User: The target is the circularly permuted BMC domain of carboxysome shell protein CsoS1D from Prochlorococcus marinus subsp. pastoris.

Target: ELRTYVFLDSLQPQLAAYMGTVSRGFLPIPGDSCLWMEVSPGMAVHRVTDIALKASNVRLGQMIVERAFGSLALYHKDQSTVLHSGDVVLDAIGSEVRKRTKP

Starting minibinder: HERREIAARLMRLRRAALASPEGVARLEMRLSNGTRVIIFLFVDKNNIDEDDVDRQIARIAAMLGVQIHH

Computed backbone of the complex, before any changes:
Amino acid sequence: ELRTYVFLDSLQPQLAAYMGTVSRGFLPIPGDSCLWMEVSPGMAVHRVTDIALKASNVRLGQMIVERAFGSLALYHKDQSTVLHSGDVVLDAIGSEVRKRTKP
Amino acid sequence: HERREIAARLMRLRRAALASPEGVARLEMRLSNGTRVIIFLFVDKNNIDEDDVDRQIARIAAMLGVQIHH
């Protein structure tokens, strides 16, 4: 189940640097669009990440698995690419988030 | 100034998610530097844990460079 979804259409330099210190995959670049998600249970993050990576060519920056929850960070220069992966994930986990307030 | 506005919006998001029958609330905002932010906050309505919700909000605030007071 999805716990948190945070989208930023353009990473500020300081935030990109911070996220880069925890990334084990692709490093974010200032100005990239970013989607951070947290899911429960933690093992679900593997499925969510696979879904997101298959939906578009987003780059995986971080995937963390903890006992109760897992999290992932996705980056791409184009915000539509990031948002598409996010939408596919939301649909796949059966969450209807306010009837998709983004038309 | 902007930090206080963001903090207030995050607190409204918290209240909305807790009040939501489906346990979800959405916040969209644009920061003064032009950055578009979209946030969804989910609450397990079968096991409401306000401390956990506050931890979620604190993580979001930290990502935005904002400190939440209370």

Expert: Structures and binding changes alike are computed here, not measured in a lab.

User: Binder V37 rests against target L8, and binder I60 against target T4 and V6. Which binds more strongly, V37K/I60L or the starting baseline?

Expert: The baseline, by a wide predicted margin. The variant cannot be placed reliably on the target. A charge beside greasy L8 may be costly, though I60L could also contribute.

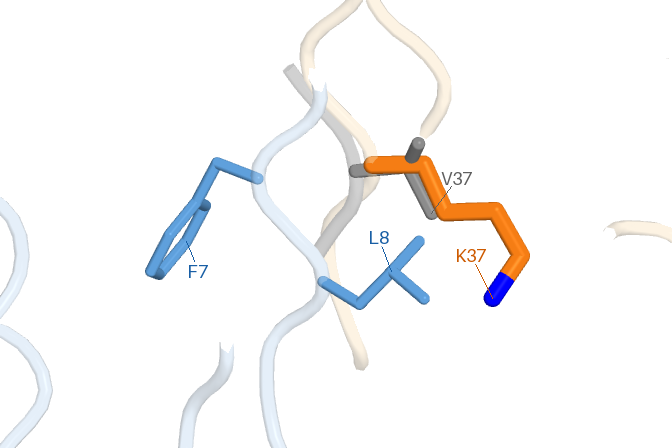
V37K near target F7 and L8, with the old side chain gray, the new orange and target residues blue. Here and below, any dashes link polar atoms that lie close in one sampled model; the description keeps to bonds found in a majority of the models.

User: Binder N33 and L41 graze target Q12 and R3 respectively, while binder Q56 hydrogen-bonds to target T4 and R3's backbone. Does N33L/L41Y/Q56N outperform the baseline?

Expert: No, predicted binding is on par. Binder L33 settles against target Q12, while the shorter N56 keeps target T4 but loses R3. Binder R36 also loses its bond to target Q79. Gains and losses may cancel.

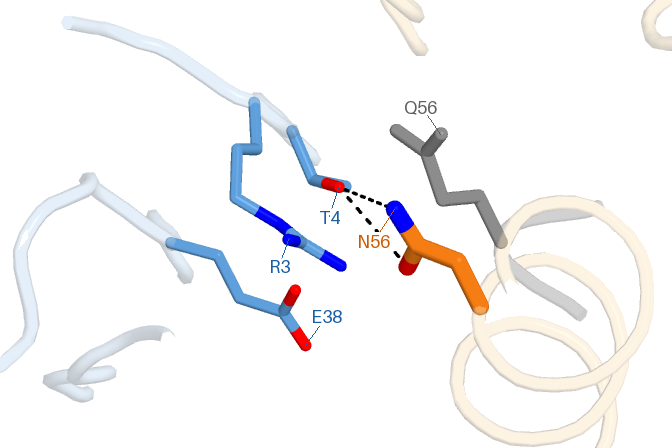
Q56N near target R3, T4 and E38.

User: Binder F40 pairs backbones with target Y5 and lies against it. Is F40W stronger, weaker or unchanged?

Expert: No change is predicted. Tryptophan keeps both interactions, so its larger ring apparently adds little.

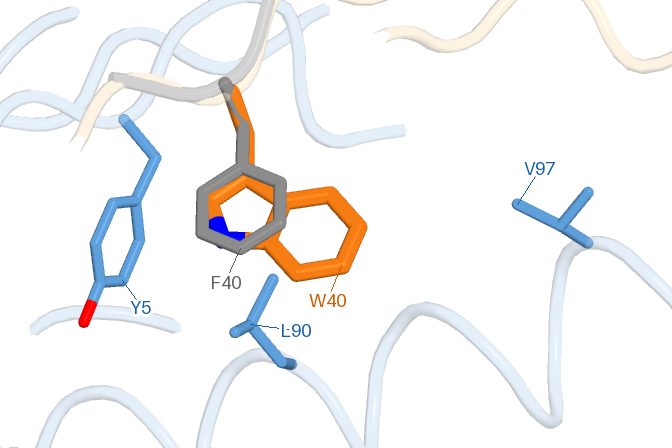
F40W near target Y5, L90 and V97.

User: Binder T35 hydrogen-bonds to target Q12, R36 bonds to target D9 and Q79, and F40 meets target Y5. Would T35L/R36I/F40L hurt binding?

Expert: Yes, it's predicted to hurt. Backbone pairing survives and both leucines find extra packing, but the bonds to target Q12 and Q79 disappear. Losing these polar contacts together may explain it, though no edit is isolated.

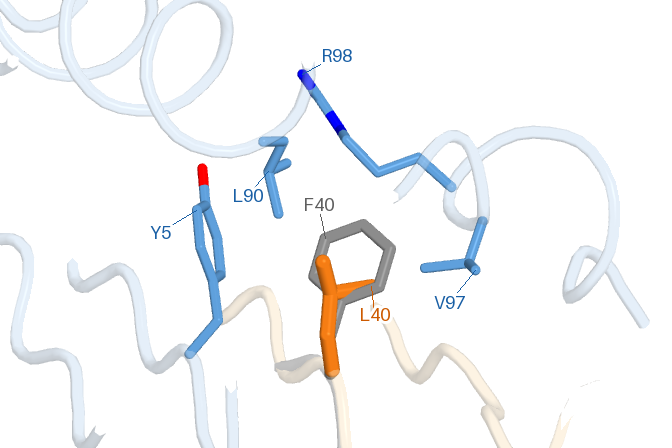
F40L near target Y5, L90, V97 and R98.

User: Q56, on the binder's second helix, bonds to target R3 and T4. How does Q56R rank against the baseline?

Expert: The variant is predicted to be stronger and becomes the baseline. Arginine keeps both hydrogen bonds, despite bringing a like charge near target R3. Its reach or nearby acidic target E38 might help, but the contacts don't establish why.

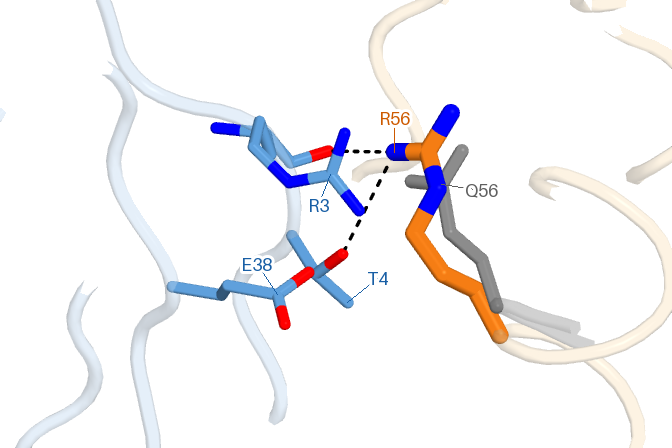
Q56R near target R3, T4 and E38.

User: Binder F40 now touches target Y5 and L90. Does F40R outperform the baseline?

Expert: No, the two are modelled as comparable. Arginine adds a hydrogen bond to target Y5 but leaves L90, possibly an even trade.

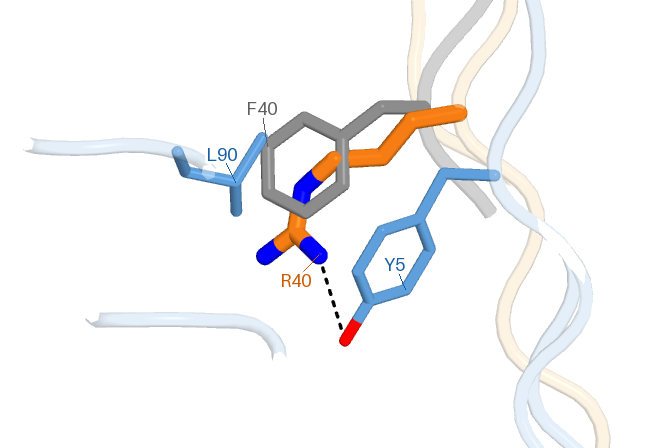
F40R near target Y5 and L90.

User: R9, on the binder's first helix, has no lasting target contact. Is R9A stronger, weaker or unchanged?

Expert: Unchanged, by prediction. Alanine also stays clear of the target, which probably explains it. A salt bridge appears between binder D44 and target R100 without evident benefit.

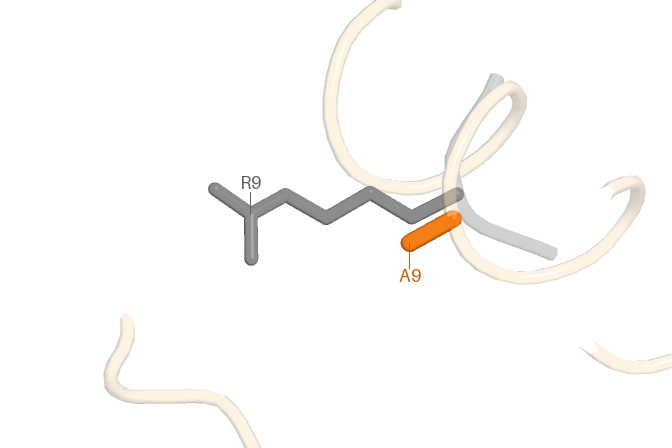
R9A, with no target residue close enough to draw.

User: Binder H1 sits off the interface, while F40 touches target Y5 and L90. Would H1D/F40R hurt binding?

Expert: No, it's predicted to help slightly, and both edits join the baseline. Binder R40 retains both partners this time, and D1 finds none. Since F40R alone is neutral, H1D may contribute, but the contacts don't show how.

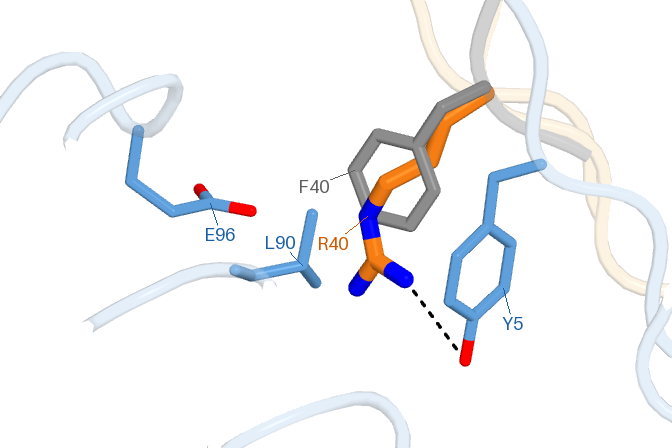
F40R near target Y5, L90 and E96.

User: Binder P21 lies in a loop with no target partner, and R40 meets target Y5 and L90. Rank P21Q/R40W against the baseline.

Expert: They look equivalent in the predictions. Binder Q21 stays unengaged, while W40 also reaches target T101. Position 40 seems to accept several large side chains.

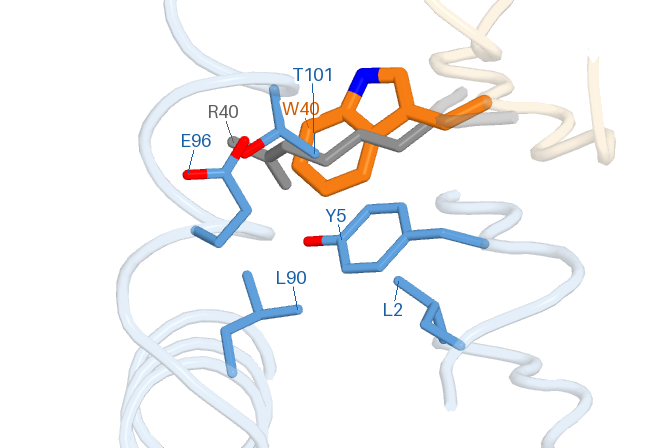
R40W near target L2, Y5, L90, E96 and T101.

User: V66, late in the binder's second helix, makes no consistent target contact. Does V66I beat the baseline?

Expert: No, expected binding is similar. Isoleucine doesn't engage the target either, and new binder contacts elsewhere, with target R100 and T101, bring no apparent advantage.

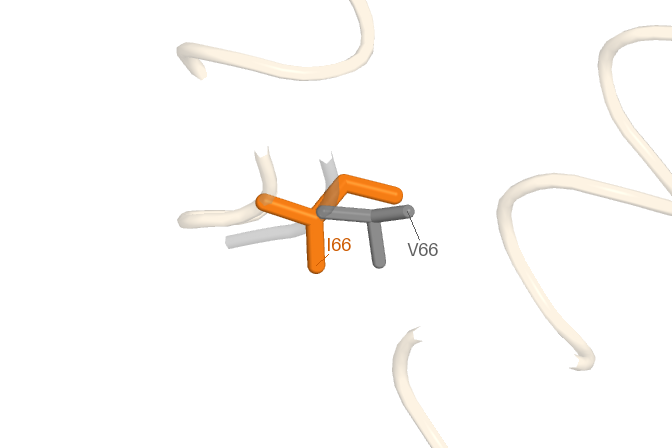
V66I, with no target residue near enough to show.

User: Binder R30 brushes target D9, R36 bonds to target D9 and Q79, and V37 touches target L8. Is R30N/R36Y/V37F stronger, weaker or unchanged?

Expert: A weaker binder is predicted. N30 makes no lasting contact, Y36 lies against target F7 and D9 but loses Q79, and F37 still meets target L8. Removing two positive charges near acidic D9 could hurt, as could the bulk at 37.

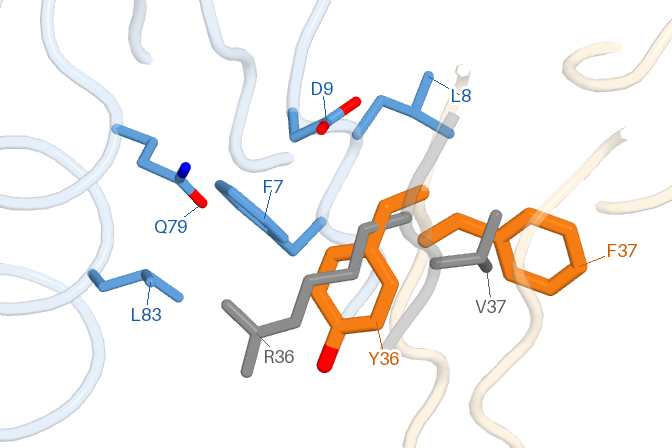
R36Y/V37F near target F7, L8, D9, Q79 and L83.

User: Binder V37 rests on target L8, while binder K45 and G65 have no regular partners. Would V37A/K45M/G65I hurt binding?

Expert: No, it's predicted to help, and all three edits enter the baseline. Binder A37 only skims target F7 and L8, and binder M45 and I65 remain off the interface. However, binder M63 and V66 now reach target L15, and V66 also meets target Q14. A smaller residue at 37 may let the helix settle closer, or replacing glycine may steady it; the edits can't be separated.

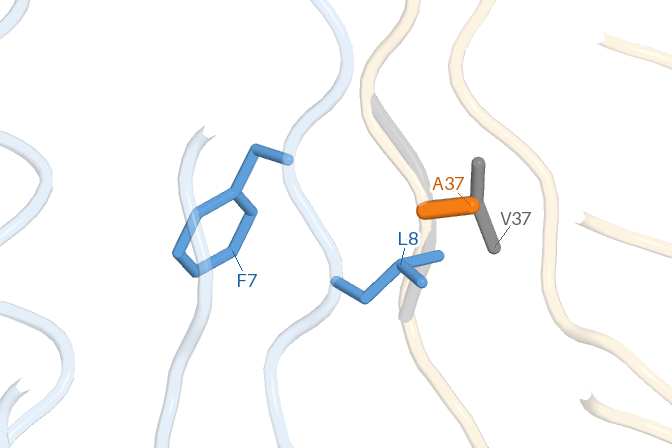
V37A near target F7 and L8.

User: Binder T35 now touches target L8, D52 forms a salt bridge with target R3, and H69 grazes target Q14. Which is stronger, T35N/D52G/H69Q or the baseline?

Expert: The baseline is predicted to bind more strongly. N35 bonds to target Q12 and Q69 still grazes target Q14, but G52 cannot form the salt bridge, and binder Q67 loses target L11. D52G is a plausible cause, since glycine can also loosen a helix, but it isn't tested alone.

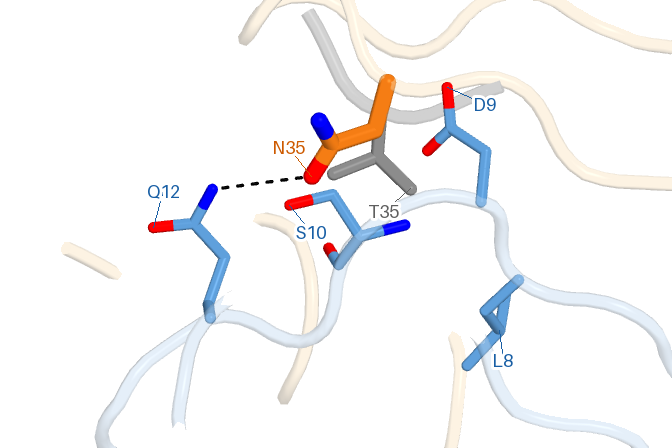
T35N near target L8, D9, S10 and Q12.

User: Binder T35 meets target L8, V66 meets target Q14 and L15, and H69 brushes target Q14. Does T35S/V66L/H69N outperform the baseline?

Expert: No, computed binding is about level. S35 only skims target D9 and N69 loses contact, while L66 lies against target L15 and Y18. Keeping a hydrophobic group there may offset losses along the strand.

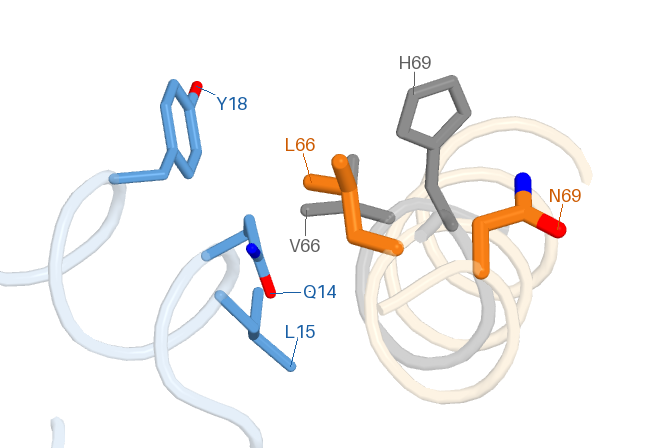
V66L/H69N near target Q14, L15 and Y18.

User: Binder R40 pairs backbones with target Y5 and leans on both it and L90. Is R40N stronger, weaker or unchanged?

Expert: Weaker, by prediction. Asparagine keeps target Y5 but misses L90, and binder V66 loses target Q14. F40R alone loses L90 without penalty, so the likelier problem is that a short polar side chain covers less surface around Y5.

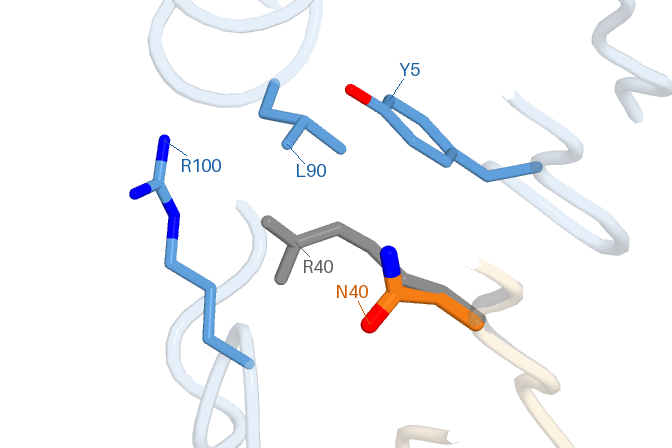
R40N near target Y5, L90 and R100.

User: Binder Q67 hydrogen-bonds to the backbone of target S10 and Q12 and nestles against L11, Q12 and L15. Would Q67W hurt binding?

Expert: Yes, it's predicted to hurt badly. No dependable bound arrangement emerges, so the new contacts are unknown. Tryptophan is probably too bulky here and cannot reproduce glutamine's hydrogen bonds.

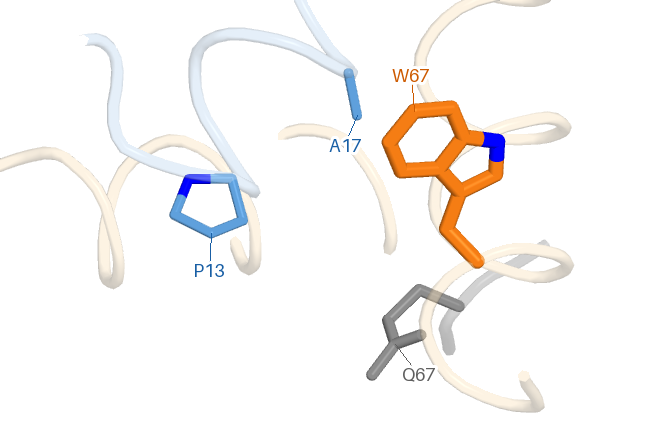
Q67W near target P13 and A17, with the old binder laid onto the new pose.

User: Which design is best overall, and what does this target want?

Expert: The best carries H1D/V37A/F40R/K45M/Q56R/G65I. Its interface is confidently modelled, and its predicted binding is far better than the starting design's.

Final sequence: DERREIAARLMRLRRAALASPEGVARLEMRLSNGTRAIIRLFVDMNNIDEDDVDRRIARIAAMLIVQIHH

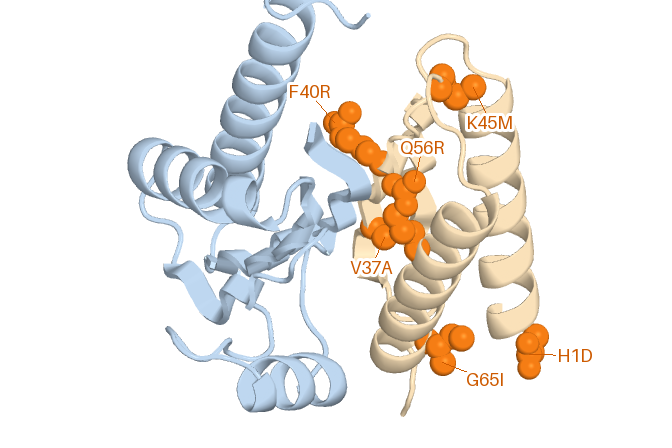
The final complex, with the target pale blue, the binder pale orange and side chains that differ from the start as orange spheres.

The predictions favor a binder strand whose positions 36, 38, 40 and 42 pair backbones with target D9, F7, Y5 and R3. Arginine suits 36, near target D9 and Q79, and hydrophobic side chains serve at 38 and 42, though neither is varied. Position 40 takes a large residue such as arginine, phenylalanine or tryptophan, while alanine suffices at 37.

On the binder's second helix, they favor aspartate at 52 and arginine at 56 beside target R3, with arginine at 59 bridging to target E38. Hydrophobic residues at 60, 63 and 66 cover target V6, W36 and L15, and glutamine at 67 holds the backbone of the target's loop.

They argue against tryptophan at 67 and asparagine at 40. Less certainly, because these edits come in groups, they also disfavor lysine or phenylalanine at 37 and replacing binder R36 or D52.